# Nanobody substitutions against a PadR-family regulator

The target was a PadR N-terminal domain-containing transcription regulator from Micrococcaceae.

Target sequence: MPAETGGFPRYPGTWQRALLPMCLLAGLENGSNHGYALAKKLEERGFSPLKGATLYPALGKLEEAGYIRGAWKEGRGAPGRKVYALTASGRERLRTLRMLWDSFQSTVSRPHEQ

Starting nanobody, numbered sequentially along the chain: QVQLQQSGGGLVQAGGSLRLSCAASGRNFRPYETGWFRQAPGKEREFVGGISLVTGRTTYADSVRGRFTISRDDAKATVYLQMNSLKPEDTAVYYCATEVVIEEEGKEEDEVIWGQGTQVTVSS

A model of the two together, with the target as the first chain:
């Protein structure tokens, strides 16, 4: 692969925005977390820095759809903050999205050998 | 440099109403979530209710559902807690907490800011 010189993002921004909901769900599959921690984990894995103006509306849509549930929790010795967890339907949605991604990746890579 | 100023509160007879306010001030910040908490003497602090400042969705503890309502005025960066049908058991110090993103030098930091607390006393 070409080196990441010049500060270009590792992945196209349109891909990152499209896949953000699935990645946020995946970030919660092994336990609850607050939104800032999810964003930092995605950045560590190669996402461009995730602005609050992008992150929080995305979490809001997942919550409105019933895929995650937010609750204000008292911290372990720290001030409380809103923590998100997957719901049962969120786990099913993540499973479905992963299957669709596997299929879509194949479709995009070999759509008709043009 | 973001601060929350609480107001409202005081003494009220059982069955009465009070409205608490939680006003945010500062520069280069955007609030995303506000929660209300309360702590009675000798007890642990407990969640009362919260509002998403993105979606407007509210949630409430079972002990206050149907009696307390959270609303907001975005122009004033203020969140309100309307407390109706108050009971002596609602006596506590009430706190608001707001999750904000503060922007400085092109970077964002997420913080939770707490208000100073407001005493609510409900007499029987």
């Amino acid at each position: 692969m070409p080196a990441e010189t010049g500060g270009f993002p590792r992945y196209p921004g349109t891909w990152q925005r499209a896949l953000l909901p699935m990645c946020l769900l995946a970030g919660l599959e092994n336990g609850s977390n607050h939104g800032y921690a999810l964003a930092k984990k995605l950045e560590e894995r190669g996402f461009s820095p995730l602005k609050g103006a992008t992150l929080y509306p995305a979490l809001g849509k997942l919550e409105e759809a019933g895929y995650i549930r937010g609750a204000w929790k008292e911290g372990r010795g720290a001030p409380g903050r809103k923590v998100y967890a997957l719901t049962a339907s969120g786990r099913e949605r993540l499973r479905t999205l992963r299957m669709l991604w596997d299929s879509f990746q194949s479709t995009v890579s070999r759509p008709h050998e043009q | 440099q973001v601060q929350l100023q609480q107001s409202g509160g005081g003494l009220v007879q059982a069955g009465g109403s009070l409205r608490l306010s939680c006003a945010a001030s500062g520069r280069n910040f955007r609030p995303y979530e506000t929660g209300w908490f309360r702590q009675a003497p000798g007890k642990e602090r407990e969640f009362v209710g919260g509002i998403s400042l993105v979606t407007g969705r509210t949630t409430y503890a079972d002990s206050v559902r149907g009696r307390f309502t959270i609303s907001r005025d975005d122009a004033k960066a203020t969140v309100y807690l309307q407390m109706n049908s108050l009971k002596p058991e609602d006596t506590a110090v009430y706190y608001c907490a707001t999750e904000v993103v503060i922007e400085e030098e092109g970077k964002e930091e997420d913080e939770v800011i707490w208000g100073q607390g407001t005493q609510v006393t409900v007499s029987s």

All structures and binding effects here were predicted by computer, and none was measured.

## CDR1 and the target's W72

The modeled complex suggested that T34L greatly loosened binding relative to the parent, meaning the best design so far. T34, in CDR1, had only grazed the target's W72, and the leucine mutant could not be placed reliably. The larger side chain may not have had room.

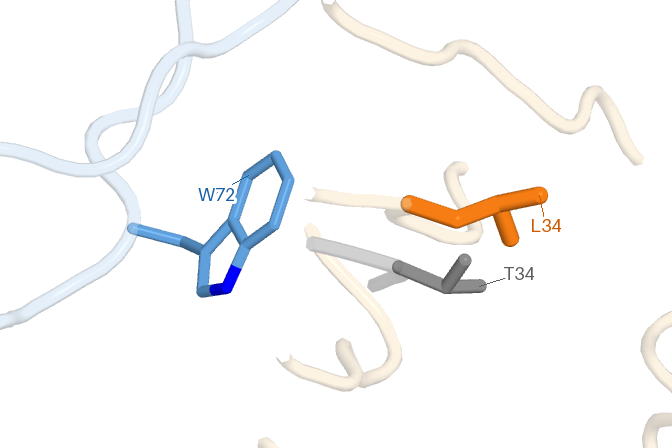
T34L near the target's W72, with the old side chain in gray, the new one in orange and target residues in blue. Each close-up shows one of several predicted models, with close polar atoms joined by dashes; some don't hold up in repeat predictions, and the text doesn't count them.

For E33S, the model expected binding to fall sharply. E33 had rested against the target's W72 and K82, forming a salt bridge with that lysine and a hydrogen bond with the target's Y84. The mutant had no dependable binding mode, plausibly because serine lacks both the charge and the reach of glutamate.

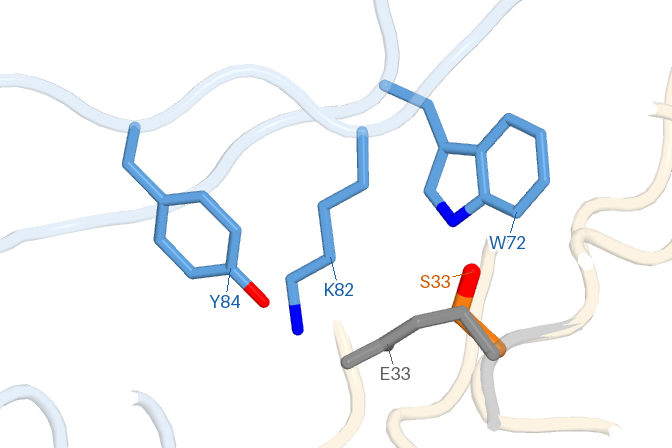
E33S with the target's W72, K82 and Y84.

## CDR3 and its neighbors in CDR1 and CDR2

Per the model, E109T probably enhanced recognition of the target, and this mutant became the parent. E109, in CDR3, had brushed the target's Y36, while the threonine made no lasting contact. The contacts did not explain the gain, though shedding one charge from a very acidic loop may have helped.

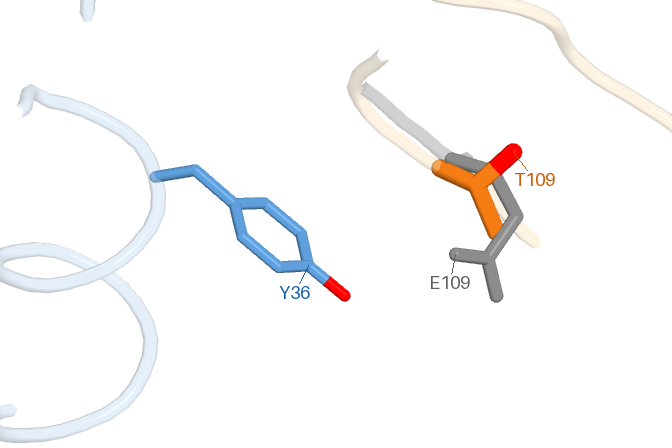
E109T near the target's Y36.

Once E108D was made, the predicted interaction was severely undermined. E108 had lain against the target's K51 and hydrogen-bonded to the backbone of its G52. Aspartate keeps the charge but is one carbon shorter, and the model found no convincing arrangement for the mutant, so length probably mattered.

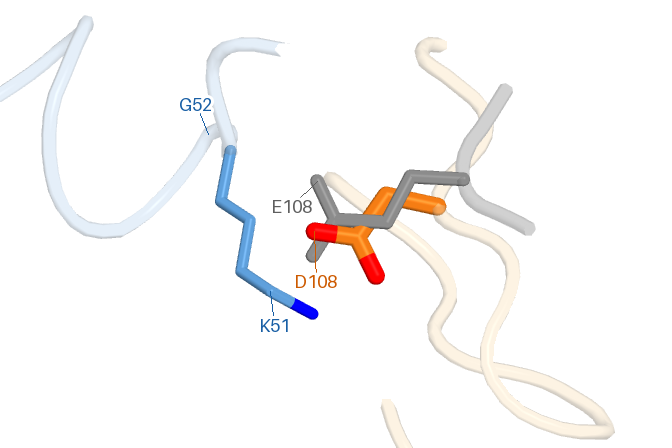
E108D with the target's K51 and G52.

The modeled complex suggested that A97R+E99I loosened binding drastically. In CDR3, A97 had skimmed the target's W72, while E99 had touched and hydrogen-bonded to the target's Y56 and formed a salt bridge with its R81. The mutant's placement was uncertain. Losing those polar bonds or adding a long, positive side chain could each have been responsible.

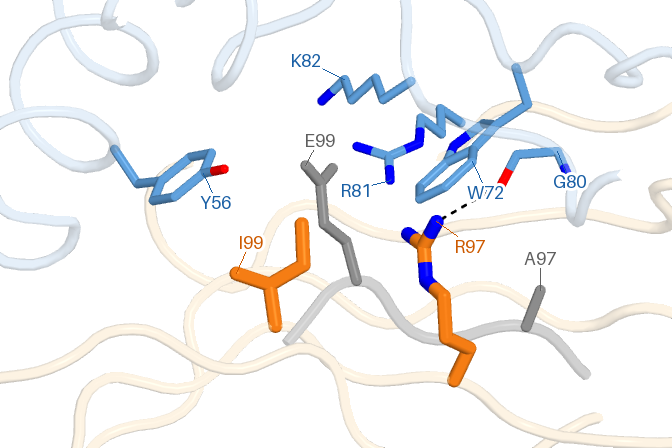
A97R+E99I with the target's Y56, W72, G80, R81 and K82.

For E33D+V100A, the model expected binding to fall. D33 kept the contacts with the target's W72 and K82, salt bridge included, and neither residue at CDR3 position 100 steadily touched the target. Elsewhere, framework residue F37 reached the target's E74, but V54 lost contact with the target's P57 and E99 stopped packing against its Y56. The shorter acid may have shifted the binder, or the alanine may have altered the loop.

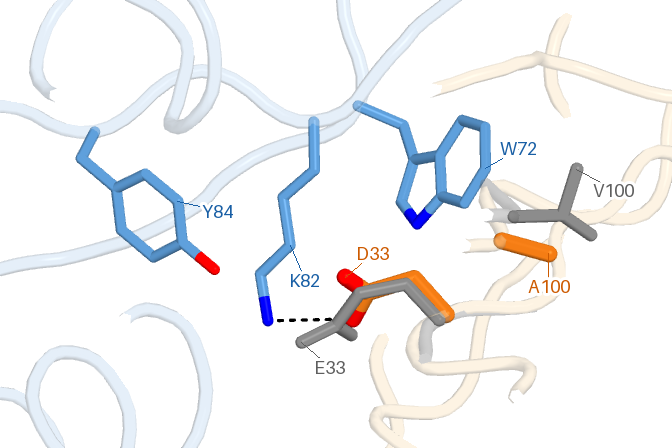
E33D+V100A with the target's W72, K82 and Y84.

Per the model, D110G probably improved recognition, and it was carried forward alongside E109T. D110 had leaned on the target's Y36, hydrogen-bonded to its Y56 and bonded to its R81 through the backbone. Glycine kept only a faint touch on Y36, but F37 gained contact with the target's E74, and the binder's R57 hydrogen-bonded to the backbone of the target's E63. Less negative charge or a more flexible loop may have outweighed the lost bonds.

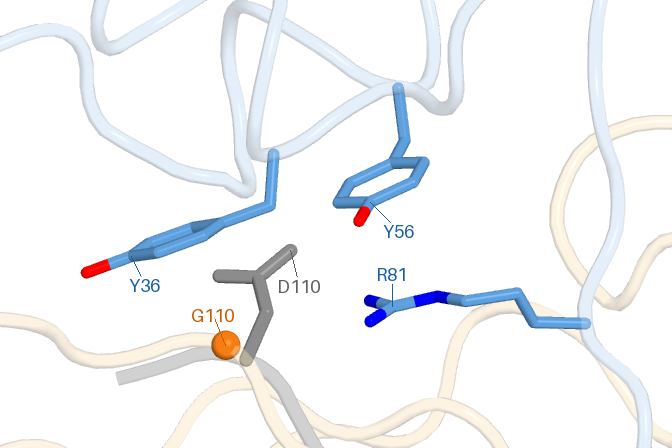
D110G with the target's Y36, Y56 and R81.

With S52A+E108D, the predicted interaction was weakened. Binder position 52, in CDR2, stayed at the fringe of the target's K82. D108 formed a salt bridge with the target's K51 and a backbone hydrogen bond with its Y36, but lacked the bond to its G52. E33 gained packing against the target's Y56 while E99 lost it, and R57's new bond disappeared. The result fitted the earlier setback with aspartate at 108, although S52A may have contributed.

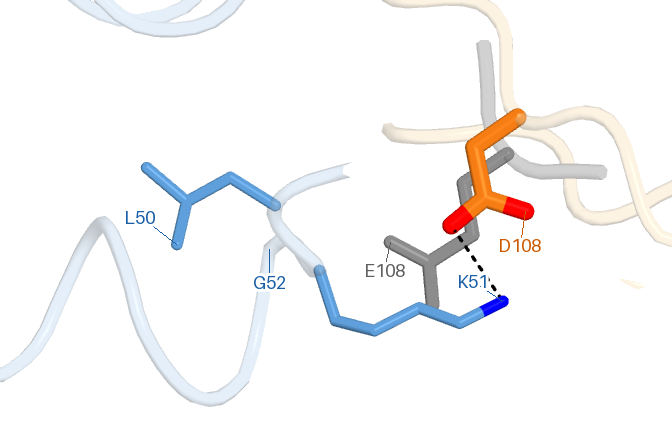
E108D, from the S52A+E108D mutant, with the target's L50, K51 and G52.

The modeled complex suggested that A97W+V101M loosened binding. Both CDR3 residues had made only marginal contacts. Now W97 pressed against the target's W72, G80 and R81, M101 met its Y36, G52 and Y56, and E99 bonded to the backbone of its K82. However, F37, T55 and R57 lost their contacts with the target's W72, G60 and E63, respectively. The added bulk may have pushed other parts of the binder away.

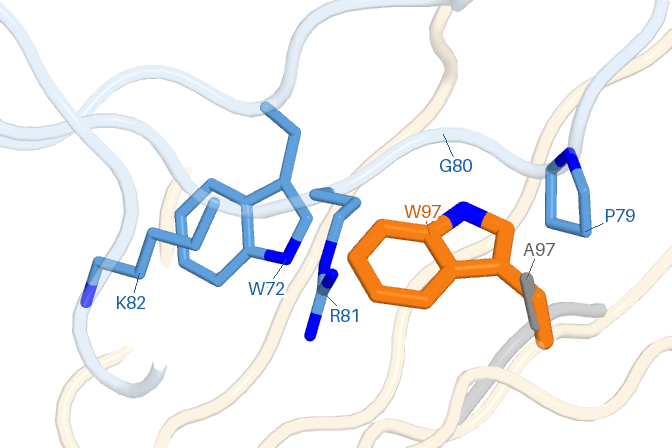
A97W, from the A97W+V101M mutant, with the target's W72, P79, G80, R81 and K82.

For G35F+E108S, the model expected binding to drop steeply, and it could not settle on a complex. G35, in CDR1, had sat just within reach of the target's W72, where a phenyl ring might crowd the interface. Serine at 108 was probably too short to reproduce glutamate's hold on the target's K51 and G52. Either change could have done the damage.

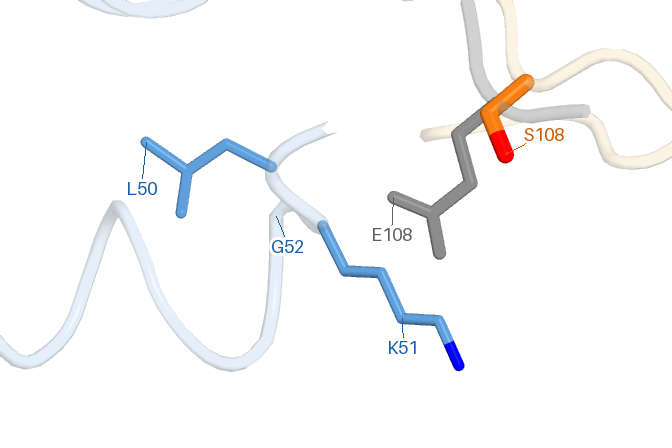
E108S, from the G35F+E108S mutant, with the target's L50, K51 and G52.

Per the model, T34G+V112S probably enhanced recognition, and both substitutions joined the parent. G34, like the threonine, only grazed the target's W72. In CDR3, V112 had rested on the target's P79 and R81; serine kept R81 and hydrogen-bonded to the backbone of the target's G80. A97 also reached G80. E99 traded its salt bridge with R81 and packing against the target's Y56 for packing against R81 and a bond to the backbone of the target's K82. A small polar residue may suit this stretch of backbone, but neither substitution was tested alone.

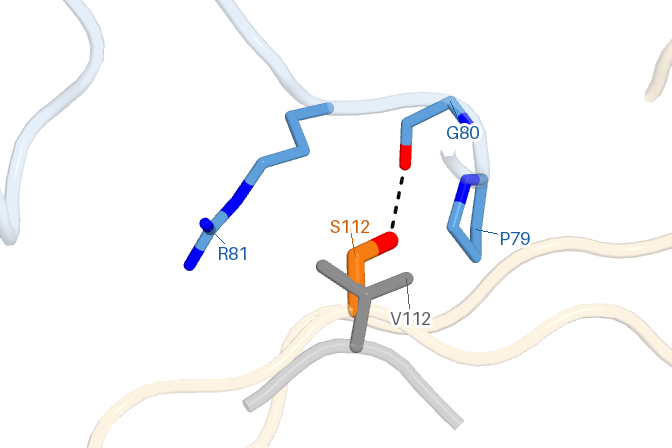
V112S, from the T34G+V112S mutant, with the target's P79, G80 and R81.

Once E33Q+S52Q was made, the modeled interaction was undermined. Q33 kept the contacts with the target's W72 and K82 and the hydrogen bond to its Y84, and also touched its Y56, but the neutral amide could not form the salt bridge. Q52 added a hydrogen bond to the backbone of Y56. The lost charge was a plausible cause, as was the extra bulk at 52.

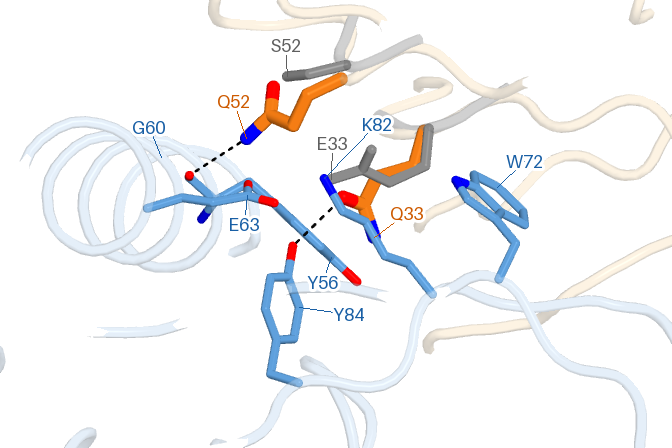
E33Q+S52Q with the target's Y56, G60, E63, W72, K82 and Y84.

The modeled complex suggested that G35E loosened binding severely. The glycine had lightly touched the target's W72, and with glutamate there was no trustworthy placement. Together with the phenylalanine mutant, this suggested little space for a large side chain here.

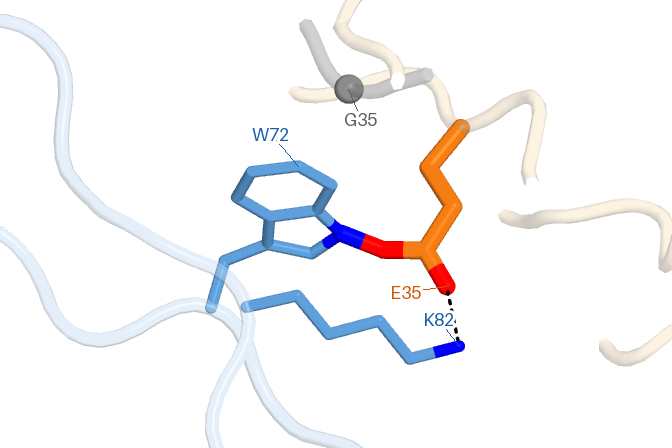
G35E with the target's W72 and K82.

## Around the target's Y56

For V54F, the model expected a large fall in binding. V54, in CDR2, had nestled against the target's Y56 and P57, whereas phenylalanine touched only P57. The ring was probably too large or the wrong shape for a spot that suited a compact, branched side chain.

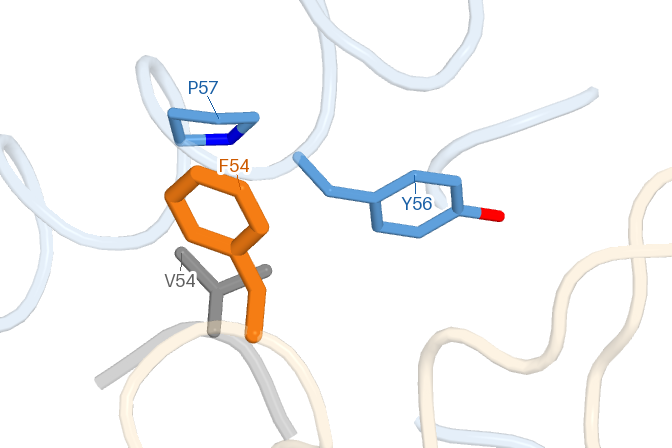
V54F with the target's Y56 and P57.

Per the model, G110E probably impaired recognition. Where glycine had skimmed the target's Y36 and R81, glutamate packed against Y36 and formed a salt bridge with R81. R57 also gained contact with the target's E63. These additions did not explain the decline, but both acids had now fared worse than glycine, pointing to a cost in charge or loop flexibility.

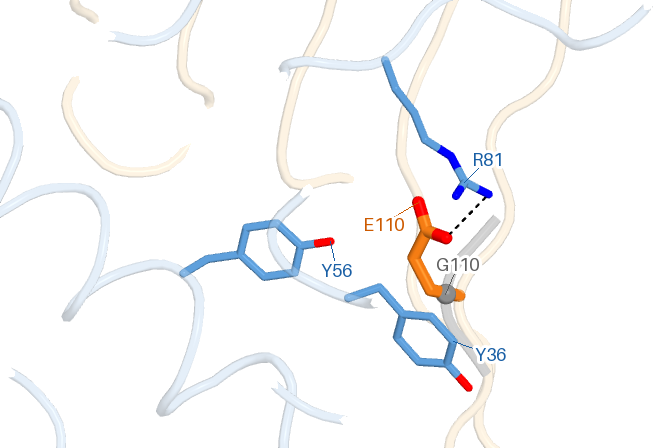
G110E with the target's Y36, Y56 and R81.

With V54I+T55N, the predicted interaction was about as strong as before, and the parent was retained. Isoleucine, branched like valine, kept contact with the target's Y56 and P57. Next door in CDR2, asparagine brushed the target's G60 just as threonine had.

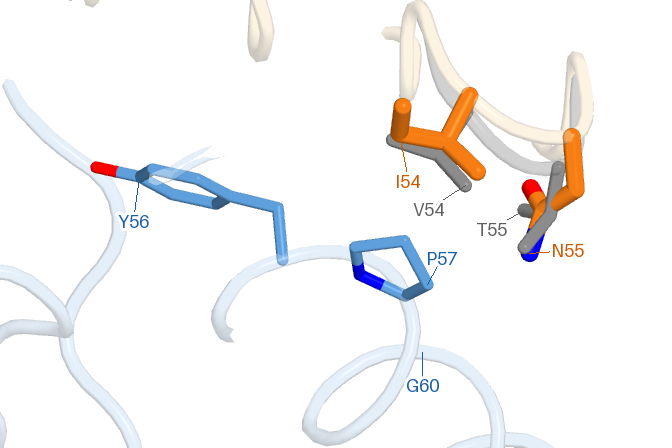
V54I+T55N with the target's Y56, P57 and G60.

The modeled complex suggested that Y32W greatly loosened binding. Y32, in CDR1, had lain against the target's G52, A53 and Y56 and hydrogen-bonded to the backbone of A53. Tryptophan kept the packing and added the target's P57, but lost the hydrogen bond. E99 regained its salt bridge with the target's R81, while A97 and framework residue W114 lost the target's G80 and E74, respectively. Tyrosine's size and hydroxyl probably fitted better.

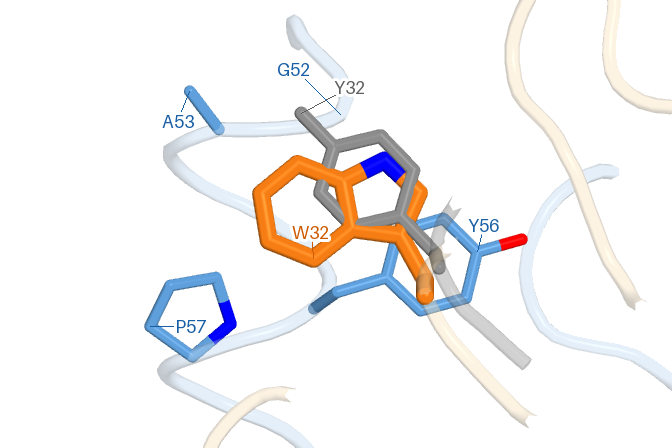
Y32W with the target's G52, A53, Y56 and P57.

## What this target wants

The best design carried T34G+E109T+D110G+V112S. It was predicted to bind far better than the starting nanobody, with a confidently modeled interface.

Final sequence: QVQLQQSGGGLVQAGGSLRLSCAASGRNFRPYEGGWFRQAPGKEREFVGGISLVTGRTTYADSVRGRFTISRDDAKATVYLQMNSLKPEDTAVYYCATEVVIEEEGKETGESIWGQGTQVTVSS

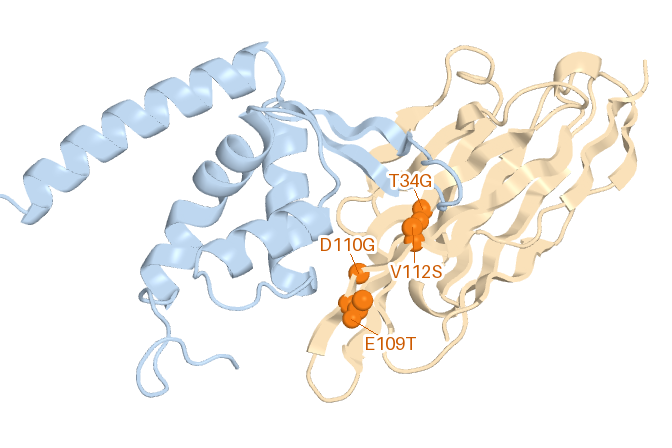
The whole final complex, with the target in pale blue, the binder in pale orange and side chains that differ from the start as orange spheres.

On the target's helical face, the predictions favor tyrosine at binder position 32, for packing and a bond to the backbone of the target's A53, and valine or perhaps isoleucine at 54, against its Y56 and P57. They favor glutamate at 33, reaching the target's K82 and Y84, and at 108, reaching its K51 and G52. E99 links the target's Y56, R81 and K82, though it was never changed alone.

The framework also carries the modeled interface. F37 and F47 cover the target's W72, R45 forms a salt bridge with its E74, and W114 lies against its E74, P79 and G80. None of these four was varied.

Elsewhere, the predictions favor small, uncharged residues: glycine at 35 and 110, threonine at 109, and glycine at 34 together with serine at 112. They argue against shortening or neutralizing the glutamates at 33 and 108, placing an acid at 110, using larger rings at 32 or 54, and adding bulk at 34, 35 or 97 near the target's W72, although several of those changes were seen only in pairs.